Side-chain requirements of a minibinder directed at YgiN

The starting design was a helical minibinder of 85 residues that laid its first and third helices against a largely helical patch of the putative quinol monooxygenase YgiN from Planctomycetia. Every structure and binding outcome described here was computed, and none was measured.

Target sequence: MIHVIATITLHPGVREPYLEVFRWVTPLVRAEAGCIEYQATIDVPTTIAVQDGPHDNVVTVVEKWESVEALYAHSATSHMTEYREKVKNFVTGVKLVVSQAAF

Starting binder sequence: SRLVHVRNVDQYVRNLDDDLSPGQRAVLQKTKDVLAQVQNIKDKDSAEYDRKFKQLMELAALLVSYVWFPEKVTPEQGAAALAEP

Modelled complex:
């Protein structure tokens, strides 16, 4: 089992139309073999001094997959190809953290 | 199942019609070659199938990244993928 944190950076002002595309693709991803968790999140303002943000042009995707192979196959699905086409003009950057339990 | 993952990669490579750079095309061709090898292994519980399946999934992930974010794939990553038998 692996954890994935995807940080999606967007052009200013386009988070809501981006999230509409993400709302459409989410049930398709959740139905994939090896998908355990897949959820778009947005920043919550806090008083925690070390919080990076909040950022109104970022979506953080929280995921769990059975294996790295399931994650790799996910990227090759037809709905992810369609997702990438639909969001290409919204997205300015993607960072990915892939991790497993340390203990 | 792993058969579903292999099918997803097969569909992706069949439908990829982008105007590819020479480096992207080399990775695509390697991915197709390994896909054929995986599809020809009859004993899907074998260690050989496991190794080739893992290689295929790594190539597919690299190819998808190379098509979407070509600047994020280093020449070393491409060369390493092509060099693995």
């Amino acid at each position: 089992m692996i954890h994935v944190i995807a940080t999606i950076t967007l052009h200013p002002g386009v988070r809501e139309p981006y999230l509409e595309v993400f709302r459409w693709v989410t049930p398709l991803v959740r139905a994939e073999a090896g998908c355990i968790e897949y959820q778009a999140t947005i920043d919550v303002p806090t008083t925690i001094a070390v919080q990076d943000g909040p950022h109104d042009n970022v979506v953080t995707v929280v995921e769990k997959w059975e294996s790295v192979e399931a994650l790799y196959a996910h990227s090759a699905t037809s709905h992810m190809t369609e997702y990438r086409e639909k969001v290409k003009n919204f997205v300015t950057g993607v960072k990915l953290v892939v991790s497993q339990a340390a203990f | 199942s792993r058969l579903v993952h292999v099918r997803n990669v097969d569909q992706y490579v069949r439908n990829l019609d982008d105007d590819l750079s020479p480096g992207q095309r080399a990775v695509l061709q390697k991915t197709k070659d390994v896909l054929a090898q995986v599809q020809n292994i009859k004993d899907k519980d074998s260690a050989e199938y496991d190794r080739k399946f893992k290689q295929l999934m790594e190539l597919a992930a690299l190819l998808v990244s190379y098509v979407w974010f070509p600047e994020k794939v280093t020449p070393e990553q491409g060369a390493a993928a092509l060099a693995e038998p």

On binder helix 1, His5 rested against target Ala33, Ala70 and Ala73, and Tyr12 against target Ala76. On helix 3, Phe53, Lys54 and Met57 gathered around target Glu69, while Met57, Glu58 and Ala61 met target Tyr72. Further along, binder Val64 covered target Ser75 and Ala76, Trp68 lay on target Arg84, and the loop residue Phe69 reached target Val94. Each trial mutated the incumbent, the best binder to that point, and was judged against it. Mutations were carried forward only when the variant displaced the incumbent.

In the first trial, Trp68Tyr was predicted to bind far worse. The tryptophan, in helix 3, had lain against target Arg84, whereas the tyrosine variant could not be placed reliably on the target. An indole offers an arginine a broad face for stacking, and the smaller ring may have been an inadequate substitute.

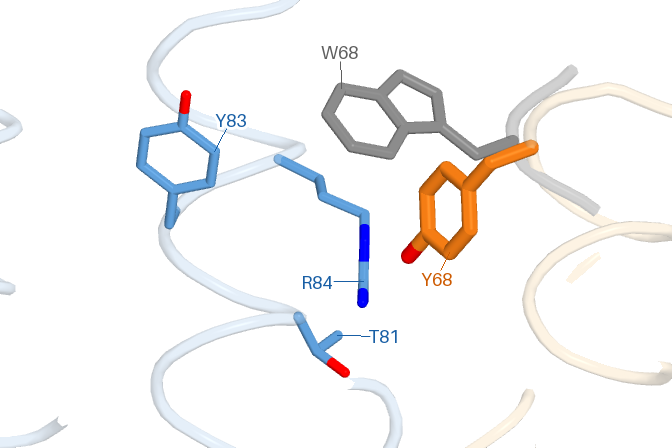
Trp68Tyr near target Thr81, Tyr83 and Arg84, with the old side chain gray, the new one orange and target residues blue. Throughout, dashed lines are the polar contacts of just the one model drawn; the text counts only contacts that most of the models share.

The triple mutation Met57Ala/Ala61Ser/Phe69Gln was predicted to be severely damaging. It shortened the side chain spanning target Glu69 and Tyr72, added a hydroxyl beside that tyrosine and removed the ring touching target Val94. No dependable binding arrangement emerged. A loss of nonpolar surface was a plausible cause, but no single mutation could be blamed.

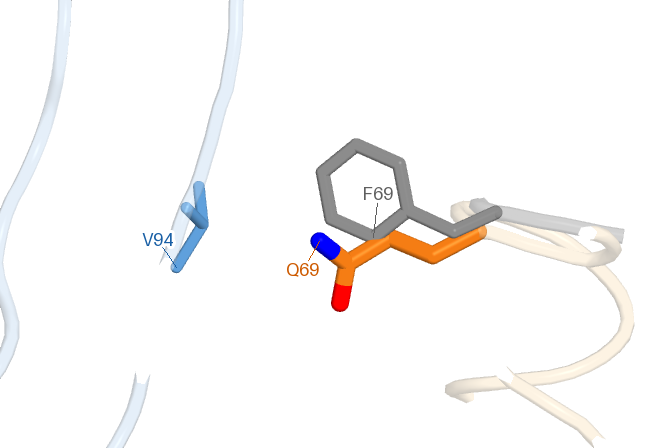
Phe69Gln beside target Val94, with the variant superimposed on the earlier design's pose.

Val64His, in helix 3, was predicted to bind much worse. Valine had fitted against target Ser75 and Ala76, and with histidine the binder's position became uncertain. Such small target residues let a helix approach closely, probably leaving little room for a larger, more polar ring.

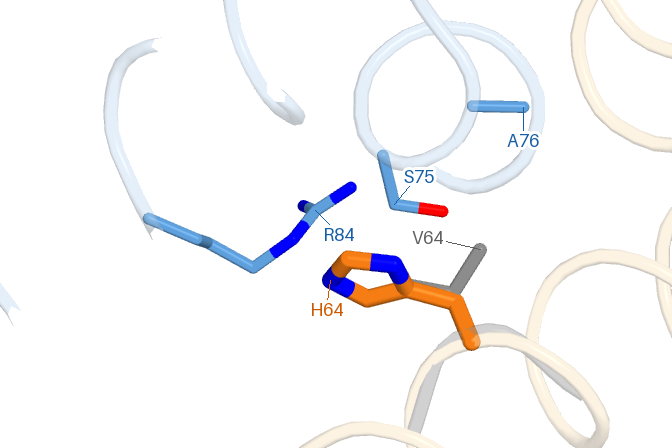
Val64His overlaid on the earlier pose, with target Ser75, Ala76 and Arg84.

On helix 1, His5Asn was predicted to bind worse. Histidine had bridged target Ala33, Ala70 and Ala73, but asparagine kept only Ala73. Alanine side chains offer no hydrogen bonds, so a short amide seemed poorly suited to covering this surface.

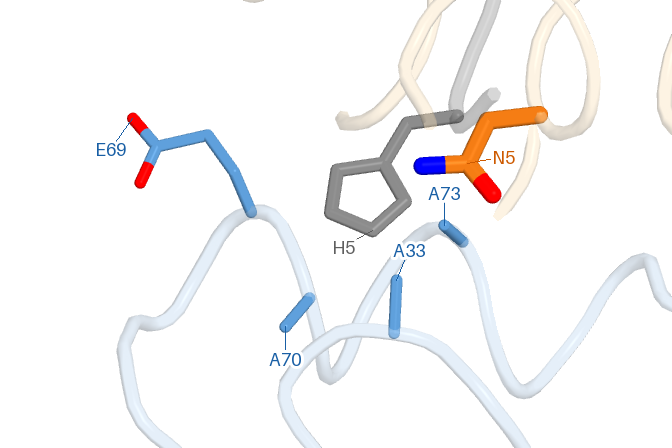
His5Asn with target Ala33, Glu69, Ala70 and Ala73.

Phe53Leu, in helix 3, was predicted to be strongly damaging. Unlike the phenyl ring, leucine made no lasting contact with target Glu69. Binder His5, Tyr12 and Lys54 also lost target Ala33, Ala76 and Glu69, respectively, while binder Asn8, Val64 and Trp68 gained target Thr77, Arg84 and Val91. This redistribution suggested that the ring helped to seat the whole binder.

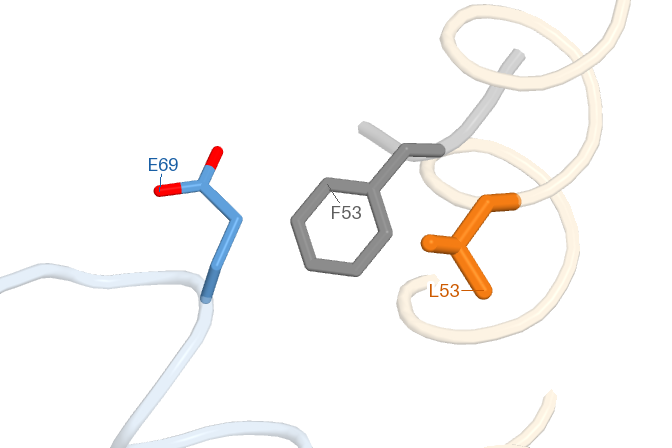
Phe53Leu beside target Glu69.

At the same position, Phe53Lys was predicted to bind far worse. Lysine could in principle have paired with target Glu69, against which the phenylalanine had rested, yet no credible complex formed in the prediction. Together with the leucine result, this implied that the ring supplied something that neither aliphatic bulk nor opposite charge replaced.

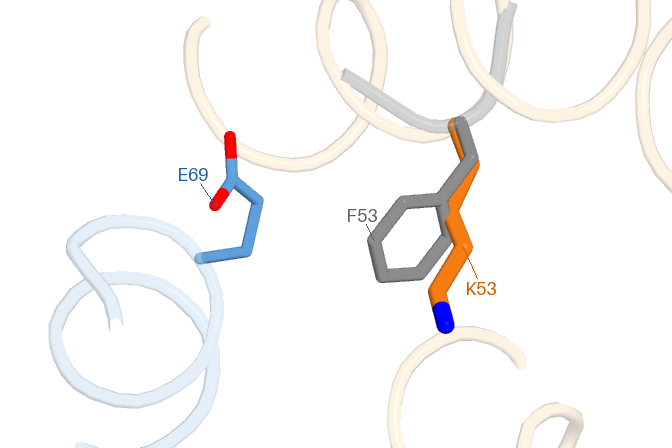
Phe53Lys superimposed on the earlier pose, next to target Glu69.

Glu58Arg, in helix 3, was predicted to bind better and became the incumbent. Glutamate had lain against target Tyr72, whereas arginine only grazed it, so packing at this position did not explain the gain. Reversing the charge may have suited a surface bearing target Glu69, although no salt bridge was seen.

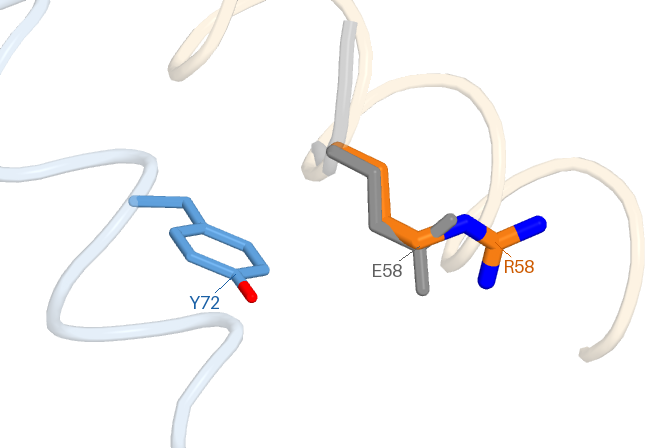
Glu58Arg beside target Tyr72.

On this background, Ser1Leu/Val64His/Trp68Asp was predicted to be highly damaging. Binder Ser1, at the start of the chain, had merely brushed target Ala33, but Val64 had covered target Ser75 and Ala76, and Trp68 had met target Arg84 and Glu85. The variant had no well-defined placement. Val64His had been harmful alone and might have sufficed here, leaving the effects of the other mutations unresolved.

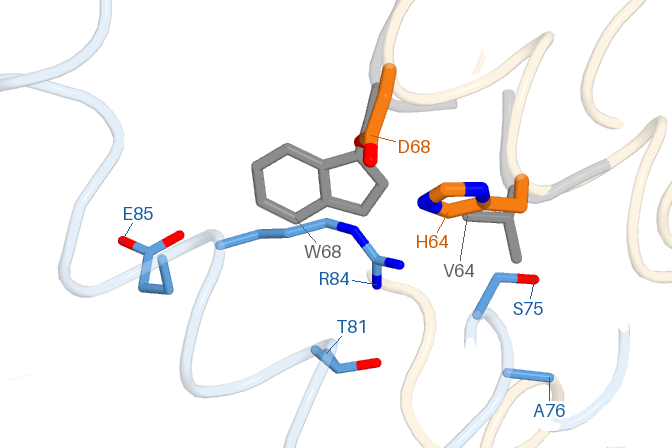
Val64His and Trp68Asp with target Ser75, Ala76, Thr81, Arg84 and Glu85.

With Met57Phe, the design was predicted to bind far worse. The incumbent's methionine lay among target Glu69, Tyr72 and Ala73, and the phenylalanine variant could not be positioned with confidence. Both side chains are hydrophobic, which pointed to shape: a flexible chain can follow a contour that a rigid ring cannot.

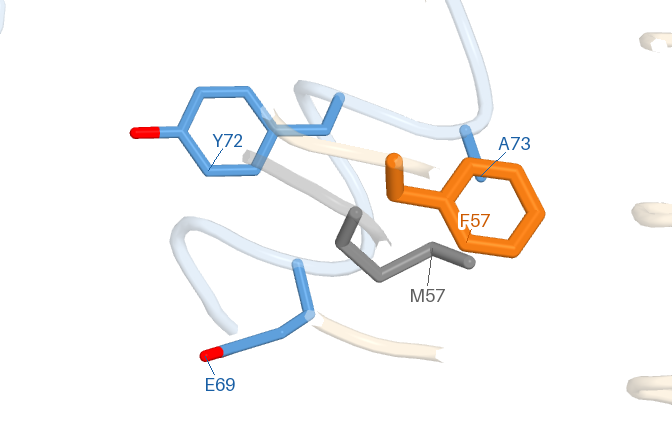
Met57Phe among target Glu69, Tyr72 and Ala73.

Met57His was also predicted to be severely damaging. The packing against target Glu69, Tyr72 and Ala73 again gave way to an uncertain arrangement. A smaller, more polar ring was thus no remedy, consistent with a site that needed methionine's pliable, nonpolar chain.

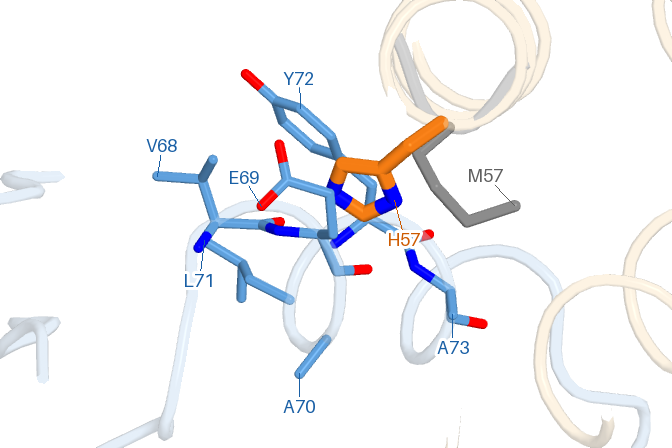
Met57His laid onto the earlier pose, with target residues Val68 through Ala73.

Lys54Phe, in helix 3, was predicted to bind much worse. Phenylalanine still touched target Glu69, as lysine had, although binder His5 lost its contact with target Ala70. The mutation removed a positive charge beside a carboxylate, and that lost attraction may have mattered more than the modest change in packing.

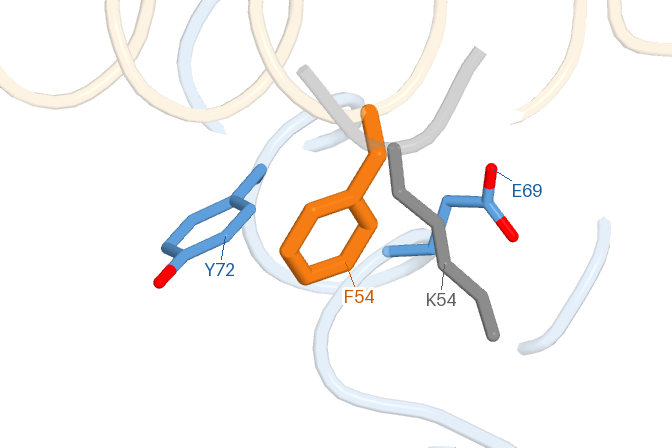
Lys54Phe with target Glu69 and Tyr72.

Arg58Met was predicted to be damaging, and arginine was retained. Methionine settled against target Tyr72, which arginine had scarcely reached, while binder Trp68 gained target Lys88 and binder His5 lost target Ala70. Glutamate and methionine both contacted the tyrosine more closely than arginine and both fared worse, suggesting that positive charge counted for more here than contact with the ring.

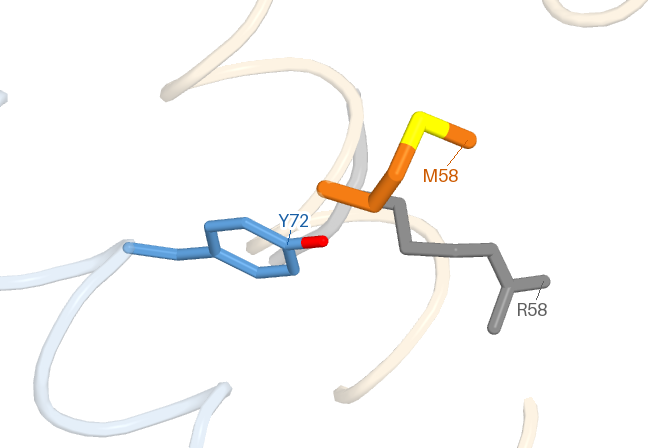
Arg58Met beside target Tyr72.

The combination Gln11His/Lys54Asn/Met57Glu was predicted to bind far worse. Binder Gln11, in helix 1, had hardly reached target Ser78, but Lys54 and Met57 had both lain against target Glu69, and the variant found no reliable seat. Removing a positive charge and adding a negative one there was probably repulsive, although the mutations were not separated.

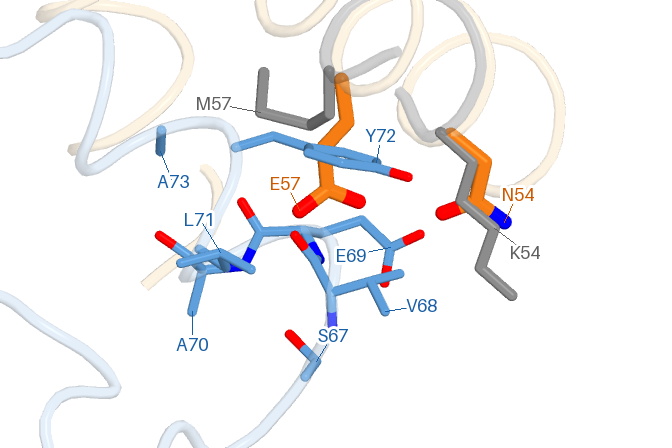
Met57Glu and Lys54Asn overlaid on the earlier pose, with target residues Ser67 through Ala73.

In helix 1, Asn8Pro was predicted to be advantageous and was carried forward. Asparagine had only skimmed target Ala73, Ala76 and Thr77, whereas proline sat firmly against them, and binder Val4 gained contact with target Ala33. Proline often disrupts helices, but here its compact nonpolar ring appeared to suit a surface rich in methyl groups.

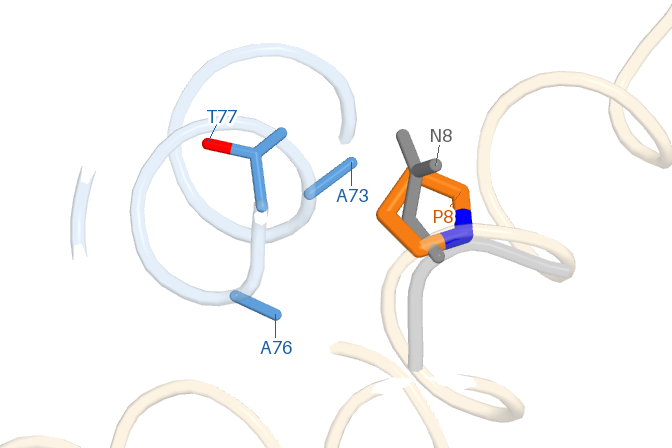
Asn8Pro with target Ala73, Ala76 and Thr77.

Val4Leu/His5Leu/Gly78Val was predicted to bind better and replaced the incumbent. On helix 1, binder Leu4 retained the valine's contact with target Ala33, and Leu5 added target Glu69 to the Ala33, Ala70 and Ala73 that histidine had covered, while binder Pro8 lost target Ala76. Binder position 78, in helix 4, had no persistent target contact before or after. Leucine plausibly matched the nonpolar alanine patch, but no single mutation could be credited.

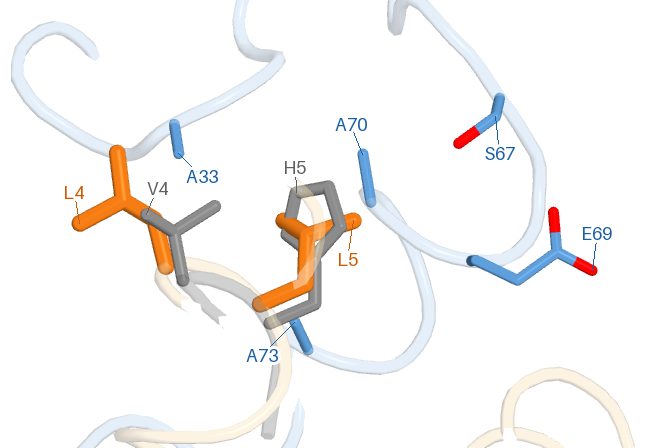
His5Leu and Val4Leu with target Ala33, Ser67, Glu69, Ala70 and Ala73.

The reversion Pro8Asn was predicted to bind worse. Proline's close contact with target Ala73 and Thr77 became a glancing one, and binder Met57 lost target Ala73. Proline was therefore preferred in both backgrounds, probably for its closer fit.

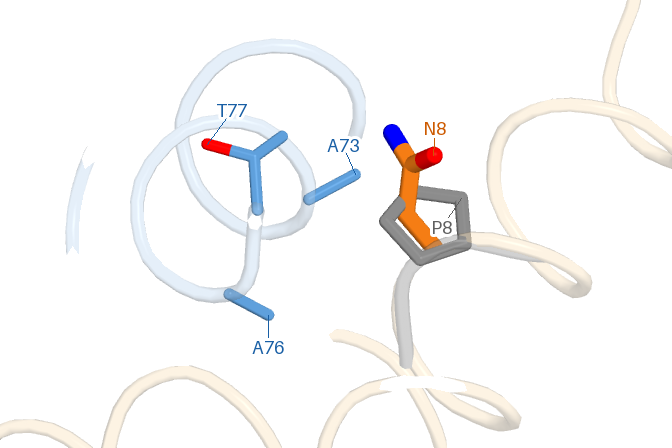
Pro8Asn with target Ala73, Ala76 and Thr77.

The best design carried Val4Leu/His5Leu/Asn8Pro/Glu58Arg/Gly78Val. It had a confidently modelled interface and was predicted to bind far better than the start.

Final binder sequence: SRLLLVRPVDQYVRNLDDDLSPGQRAVLQKTKDVLAQVQNIKDKDSAEYDRKFKQLMRLAALLVSYVWFPEKVTPEQVAAALAEP

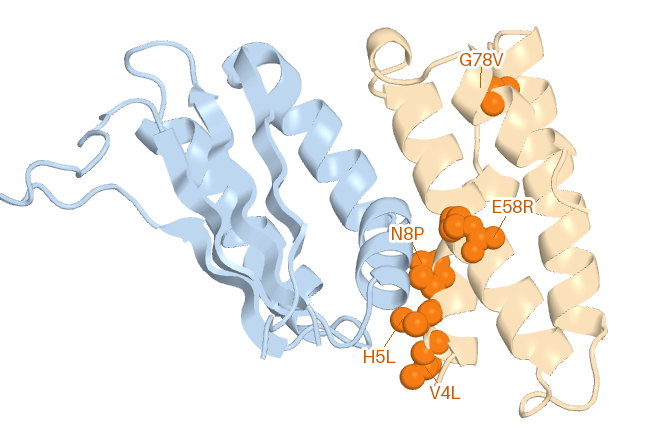
The final complex, with the target pale blue, the binder pale orange and side chains differing from the start as orange spheres.

The predictions favored nonpolar side chains on binder helix 1 against the target's alanine-rich patch: Pro8, and Leu4 and Leu5 as tested together with Val78. On helix 3, they favored aromatic Phe53 and positive Lys54 at target Glu69, flexible Met57 beside target Tyr72, positive Arg58 nearby, compact Val64 over target Ser75 and Ala76, and broad Trp68 at target Arg84 and Glu85. Binder Tyr12 and Ala61 completed the interface, but the former was never varied and the latter only in combination. The predictions disfavored asparagine at binder positions 5 and 8, leucine or lysine at 53, the rings tried at 54, 57 and 64, glutamate or methionine at 58, and a smaller ring at 68.